# Nanobody variants against ribosomal protein uL23

A glutamate in a surface loop stood out at this site, offering charge and hydrogen bonds beside a largely nonpolar patch. The target was large ribosomal subunit protein uL23 from a Planctomycetota bacterium. All structures and outcomes here were computed, and none was measured.

Target sequence: MDPYQIVKRPLHTEKSVADRDQRHTYHFEVAPDASKEDIKKAIEKIFEVRVADVRTMSRHGKPRRSRMKLVHTSGWKKALVTLAEGDNIDLGY

Starting nanobody: QVQLVESGGGLVQAGASLRLSCAASGSTSGLIVLVAGWYRQAPGKQRELVAAIGRRYDTTNYADSVKGRFTISRDRAKNMVYLQMNSLKPEDTAVYYCNFYILGSMEFYDSWGQGTQVTVSS

Numbering runs sequentially along each chain, not by an antibody scheme. Initially, the binder's CDR2 loop gathered around that glutamate, the target's Glu48. CDR1 rested on the target's helical Tyr4, Ile46 and Phe47, while CDR3 reached across to the strand carrying Lys8, Arg9 and Pro10. Each variant changed the binder and was compared with the baseline, the best design up to that point.

## Variant 1: serine in place of Gly54, phenylalanine in place of Tyr57

In CDR2, Gly54 only grazed the target's Glu48, while Tyr57 lay against it and hydrogen-bonded to it through the backbone. The variant ranked worse and had no reliable pose. One hydroxyl was added and another removed, and their effects could not be separated.

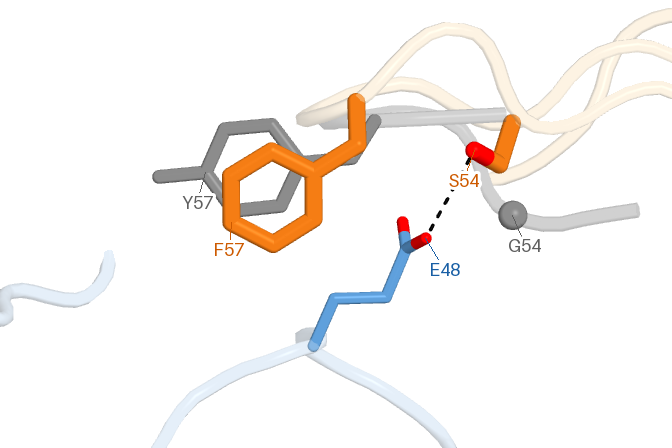
Phenylalanine in place of Tyr57 and serine in place of Gly54 near the target's Glu48, with old side chains gray, new ones orange and target residues blue. In every panel, a dashed line is a polar contact in that particular model; the text counts only contacts that most of the models share.

## Variant 2: arginine in place of Tyr101, tyrosine in place of Phe108

In CDR3, Tyr101 contacted the target's Tyr4 and Ile46 and hydrogen-bonded to the Val7 backbone. Phe108 nestled among the target's Val7, Lys8, Arg9, Pro10, Phe28 and Phe47. This pair ranked worse, without a dependable binding position. Either added polar group may have been unwelcome on so nonpolar a surface.

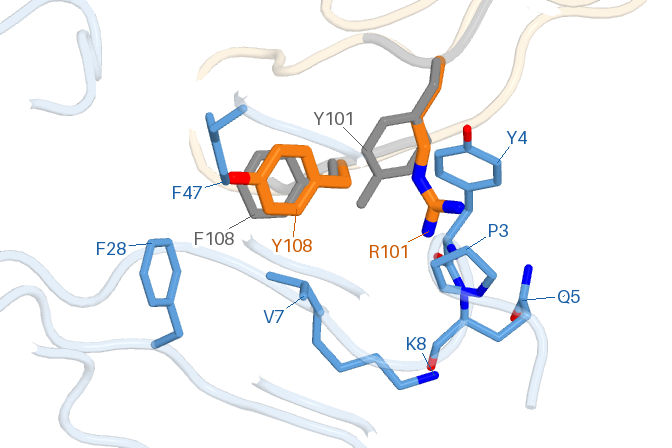
Tyrosine in place of Phe108 and arginine in place of Tyr101, overlaid on the baseline pose near the target's Tyr4, Val7, Phe28 and Phe47.

## Variant 3: tryptophan in place of Ile32, glycine in place of Arg55

Ile32 of CDR1 brushed the target's Asp90, Leu91 and Gly92, and the backbone of Arg55 in CDR2 hydrogen-bonded to the target's Glu48. The result ranked worse, and its placement was uncertain. Crowding by tryptophan or loosening by glycine could have been responsible.

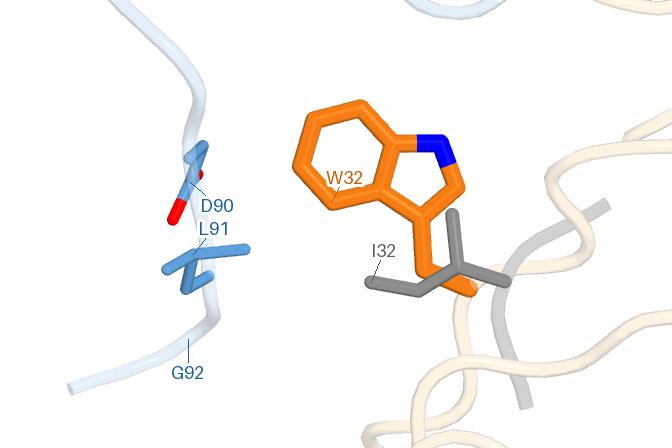
Tryptophan in place of Ile32, beside the target's Asp90, Leu91 and Gly92.

## Variant 4: asparagine in place of Tyr57

Tyr57 met the target's Glu48 through packing and a backbone hydrogen bond. With asparagine, the design ranked worse and no trustworthy pose emerged. The backbone could in principle still bond, so the missing ring was a plausible cause.

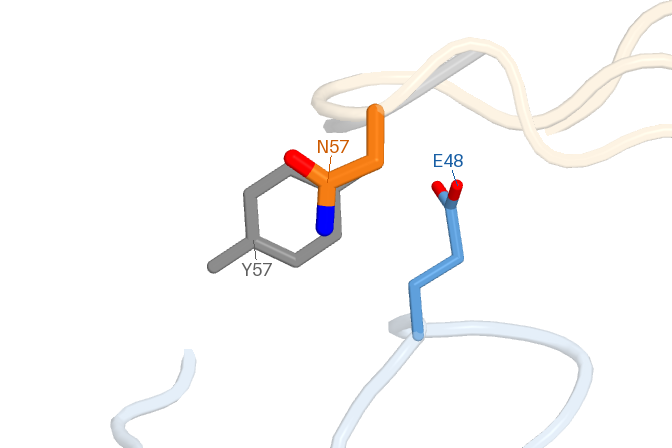
Asparagine in place of Tyr57, overlaid on the baseline pose by the target's Glu48.

## Variant 5: proline in place of Thr59

Thr59 of CDR2 lay against the target's Glu48, hydrogen-bonding through both backbone and side chain. Proline ranked worse, leaving the complex ill defined. It has neither a backbone NH nor a hydroxyl to offer a carboxylate, and may also have distorted the loop.

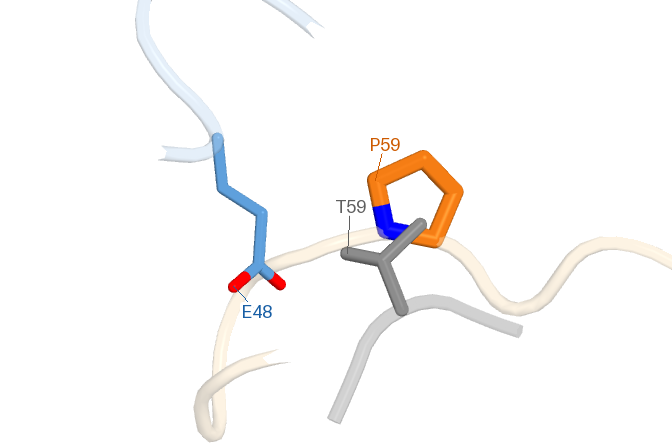
Proline in place of Thr59, overlaid on the baseline pose by the target's Glu48.

## Variant 6: glutamate in place of Tyr57

The baseline still had Tyr57 resting on the target's Glu48 and bonded to it by the backbone. The change ranked worse, with no credible docking. Like-charge repulsion may have contributed, but neutral asparagine also did poorly, so loss of the ring was the simpler inference.

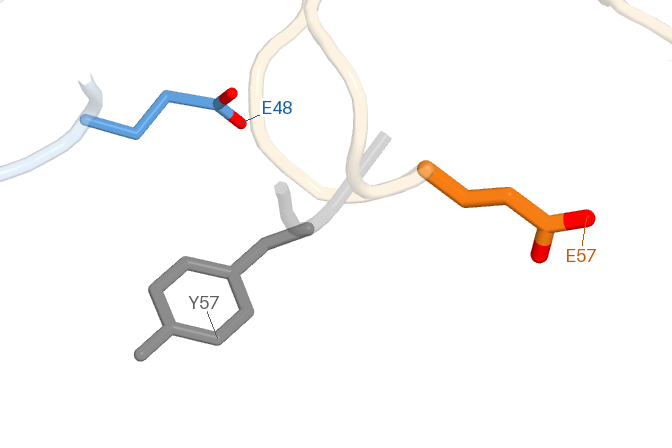
Glutamate in place of Tyr57, overlaid on the baseline pose by the target's Glu48.

## Variant 7: phenylalanine in place of Gly54 and of Tyr101

Gly54 scarcely reached the target's Glu48. Tyr101 touched the target's Tyr4 and Ile46 and hydrogen-bonded to the Val7 backbone. Together, the changes ranked far better and became the baseline.

Phe54 now lay against the target's Lys45 and Glu48. Phe101 gave up the hydrogen bond but contacted the target's Tyr4, Val7 and Ile46. The binder's Arg55 and Thr59 lost their backbone bonds to Glu48, and Thr59 its packing there. Added nonpolar contact probably outweighed these losses, though neither change could be credited alone.

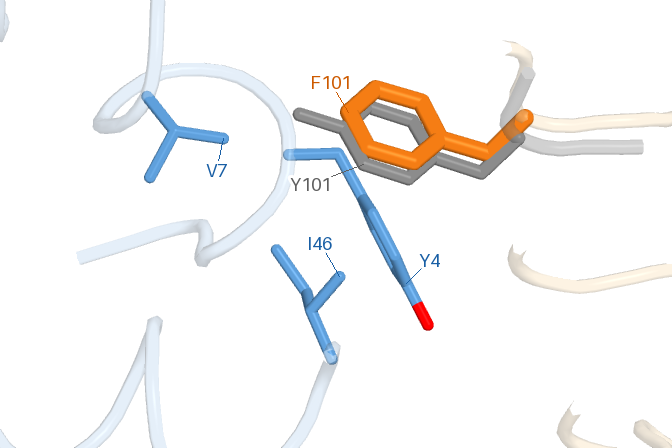
Phenylalanine in place of Tyr101, among the target's Tyr4, Val7 and Ile46.

## Variant 8: arginine in place of Met106, tyrosine in place of Phe108

Met106 of CDR3 now skimmed the target's Arg9 and Pro10. Phe108 occupied its pocket and shared a backbone hydrogen bond with the target's Lys8. The variant ranked far worse and lacked a reliable pose. Repulsion from the target's Arg9 or a buried hydroxyl might explain this, but neither change was isolated.

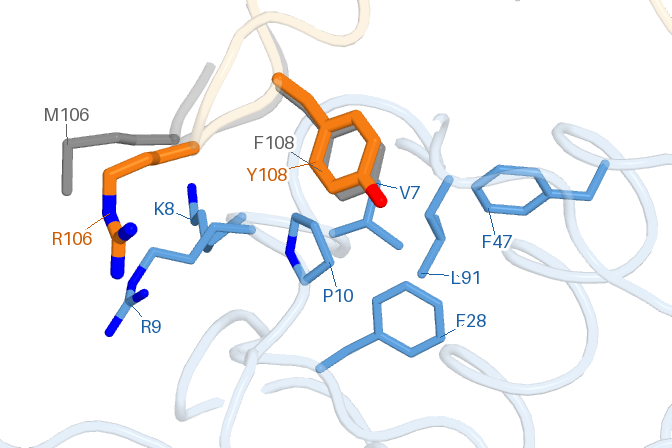
Tyrosine in place of Phe108 and arginine in place of Met106, overlaid on the baseline pose near the target's Arg9, Pro10, Phe28 and Phe47.

## Variant 9: isoleucine in place of Leu34

Leu34 of CDR1 sat on the target's Ile46 and Phe47. Its isomer ranked worse, although it kept both partners. The binder's Arg55 gained a salt bridge to the target's Asp90, while Phe101 lost the target's Val7. Branching nearer the backbone may have shifted the fit, but the contacts gave no clear explanation.

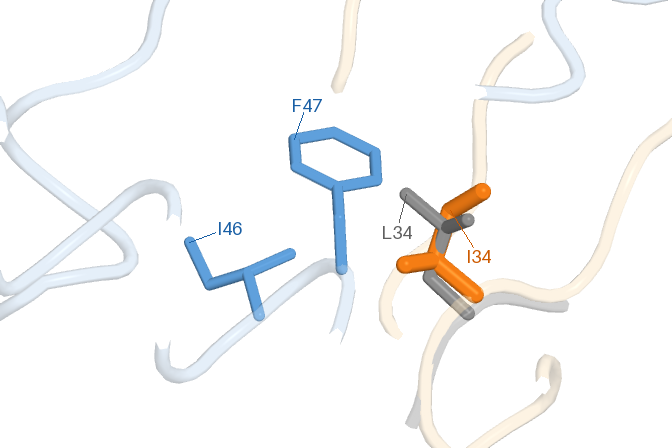
Isoleucine in place of Leu34, against the target's Ile46 and Phe47.

## Variant 10: methionine in place of Phe108

Phe108 spanned the target's Val7 to Pro10, plus Phe28 and Phe47. Methionine ranked worse. It retained the backbone bond to the target's Lys8 and most of the packing but missed Phe28, and the binder's Phe101 slipped off Val7. A flexible chain probably filled this pocket less fully than a flat ring.

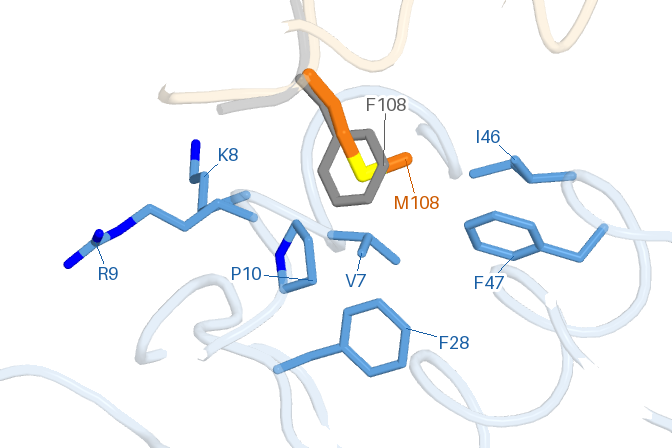
Methionine in place of Phe108, among the target's Val7 to Pro10, Phe28, Ile46 and Phe47.

## Variant 11: glutamine in place of Asp110

Asp110 of CDR3 had no consistent partner on the target. Glutamine ranked better and was carried forward. It reached the target's Tyr4, presumably because a longer, uncharged side chain could settle against that ring more readily than a short acid.

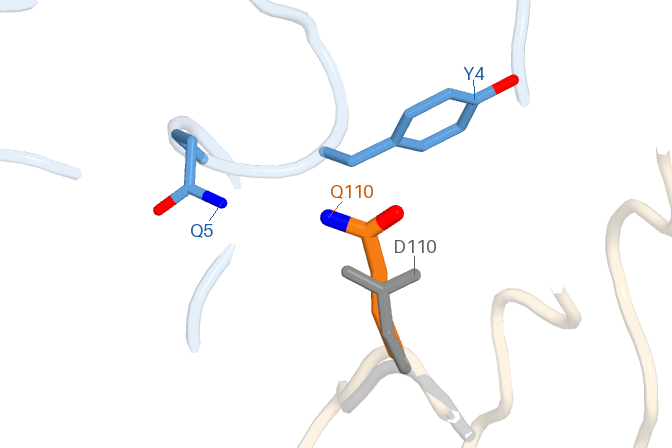
Glutamine in place of Asp110, near the target's Tyr4 and Gln5.

## Variant 12: valine in place of Phe101, phenylalanine in place of Met106

Phe101 covered the target's Tyr4, Val7 and Ile46, whereas Met106 made only glancing contact with its Arg9 and Pro10. The combination ranked far worse, with no convincing pose. Valine may have left a gap, or the new ring may have crowded CDR3.

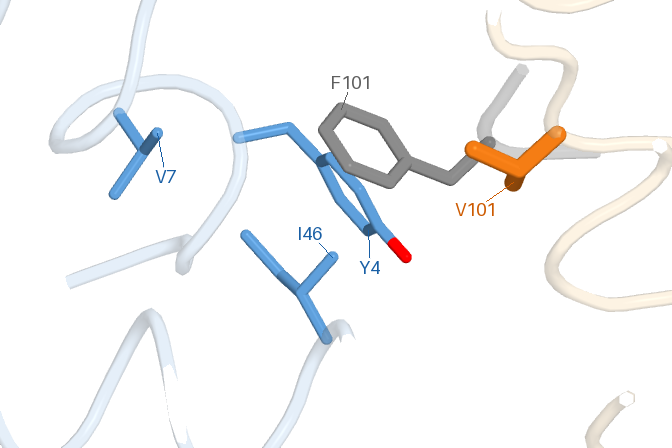
Valine in place of Phe101, with the target's Tyr4, Val7 and Ile46.

## Variant 13: tryptophan in place of Tyr57

Tyr57 still contributed packing and a backbone bond at the target's Glu48. Tryptophan ranked about the same and was not adopted. Both interactions survived, while the binder's Arg56 traded a hydrogen bond to the target's Asn88 backbone for one to the Glu48 backbone. Another large ring apparently served where asparagine and glutamate had not.

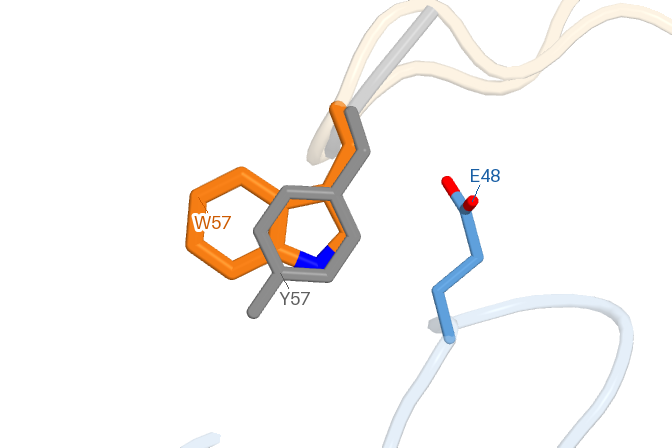
Tryptophan in place of Tyr57, beside the target's Glu48.

## Variant 14: phenylalanine in place of Leu103

Leu103 of CDR3 touched the target's Pro10 and Leu91. The change ranked better and joined the baseline. Phe103 kept those contacts and added the target's Tyr93. The binder's Ile32 and Phe108 also gained contact with Leu91, and Met106 with Tyr93, although Phe101 lost Val7. The larger ring likely consolidated a nonpolar cluster around this target loop.

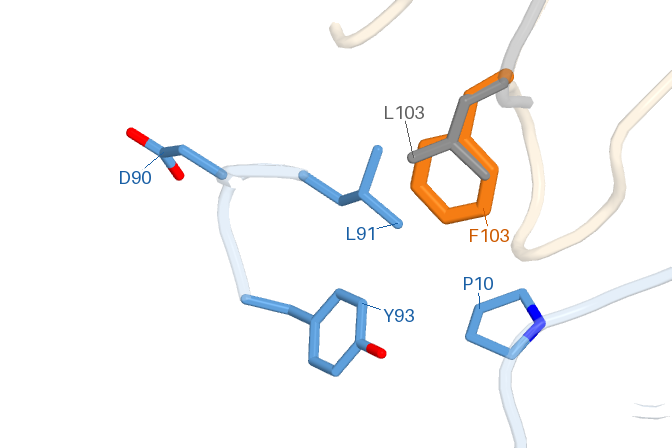
Phenylalanine in place of Leu103, near the target's Pro10, Asp90, Leu91 and Tyr93.

## Variant 15: glycine in place of Arg55

In this baseline, Arg55 hardly touched the target's Glu48. Glycine ranked far worse, and the binder's position became uncertain. Direct contacts did not explain so large a drop. Glycine may have made CDR2 too flexible, or removed a helpful positive charge near acidic target residues.

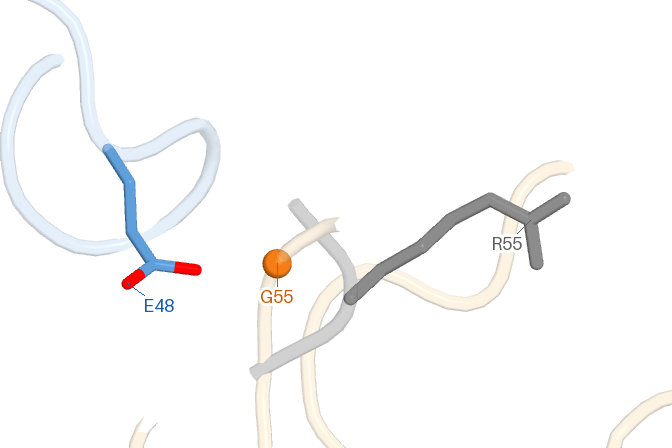
Glycine in place of Arg55, overlaid on the baseline pose by the target's Glu48.

## Variant 16: histidine in place of Phe54

Phe54 leaned on the target's Lys45 and Glu48. The ranking was essentially unchanged with histidine, so phenylalanine stayed. His54 contacted only Glu48, and the binder's Arg56 lost its backbone bond to that residue. Neither lost interaction, it seemed, was decisive.

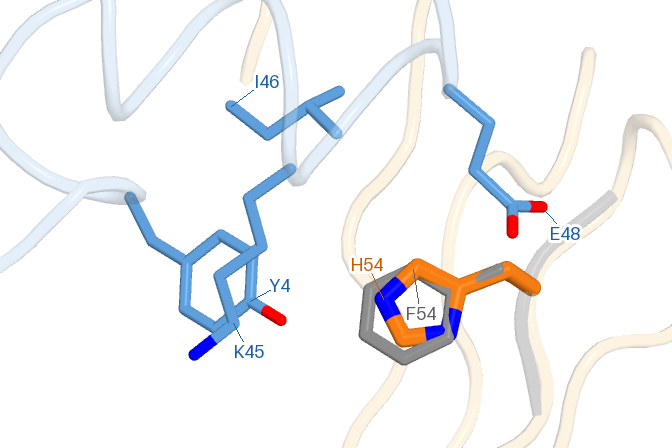
Histidine in place of Phe54, near the target's Tyr4, Lys45, Ile46 and Glu48.

## Variant 17: aspartate in place of Phe108

Phe108 filled its pocket, now including the target's Leu91, and kept its backbone bond to the target's Lys8. Aspartate ranked far worse and yielded no dependable pose. A short, charged group probably left the pocket unfilled and was costly to bury, despite the target's nearby Lys8 and Arg9.

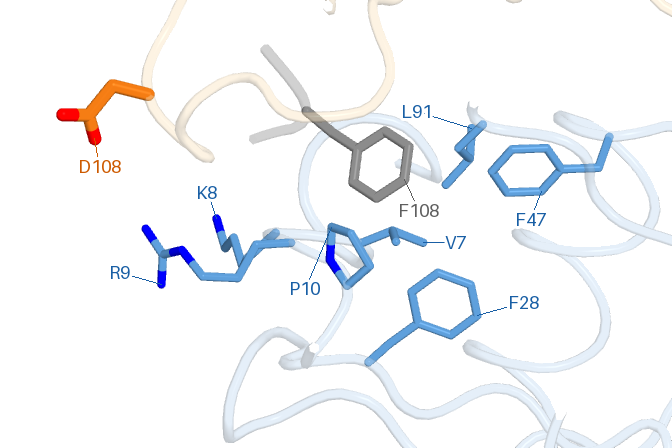
Aspartate in place of Phe108, overlaid on the baseline pose among the target's Val7 to Pro10, Phe28, Phe47 and Leu91.

## The final design

Variant 14 was the best overall, carrying Phe54, Phe101, Phe103 and Gln110. It ranked far better than the start, and its interface was predicted with confidence.

Final sequence: QVQLVESGGGLVQAGASLRLSCAASGSTSGLIVLVAGWYRQAPGKQRELVAAIFRRYDTTNYADSVKGRFTISRDRAKNMVYLQMNSLKPEDTAVYYCNFFIFGSMEFYQSWGQGTQVTVSS

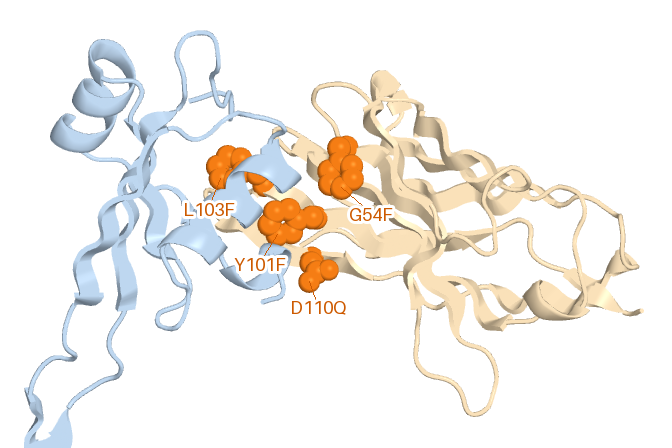
The final complex, with the target pale blue, the binder pale orange and side chains that differ from the start as orange spheres.

## What this target wants from a binder

The predictions favored nonpolar rings in CDR3: Phe108 in the pocket by the target's Pro10, Phe28 and Phe47, and Phe103 reaching its Leu91 and Tyr93. Phe101 covered the target's Tyr4 and Ile46, though its benefit was seen only together with Phe54. Beside these, glutamine was preferred to aspartate at binder position 110, and leucine to isoleucine at 34.

Around the target's Glu48, they favored hydrogen bonds from the binder's Arg56, Tyr57 and Thr59, with tyrosine or tryptophan at 57 and phenylalanine or histidine at 54. The final model also had salt bridges from the binder's Arg56 to the target's Asp87 and from its Glu107 to the target's Arg9, although no variant tested them.

The predictions argued against smaller or charged side chains at binder position 108, asparagine or glutamate at 57, proline at 59 and glycine at 55. Tyrosine at 108 and arginine or valine at 101 remained suspect, having fared poorly but only in combinations.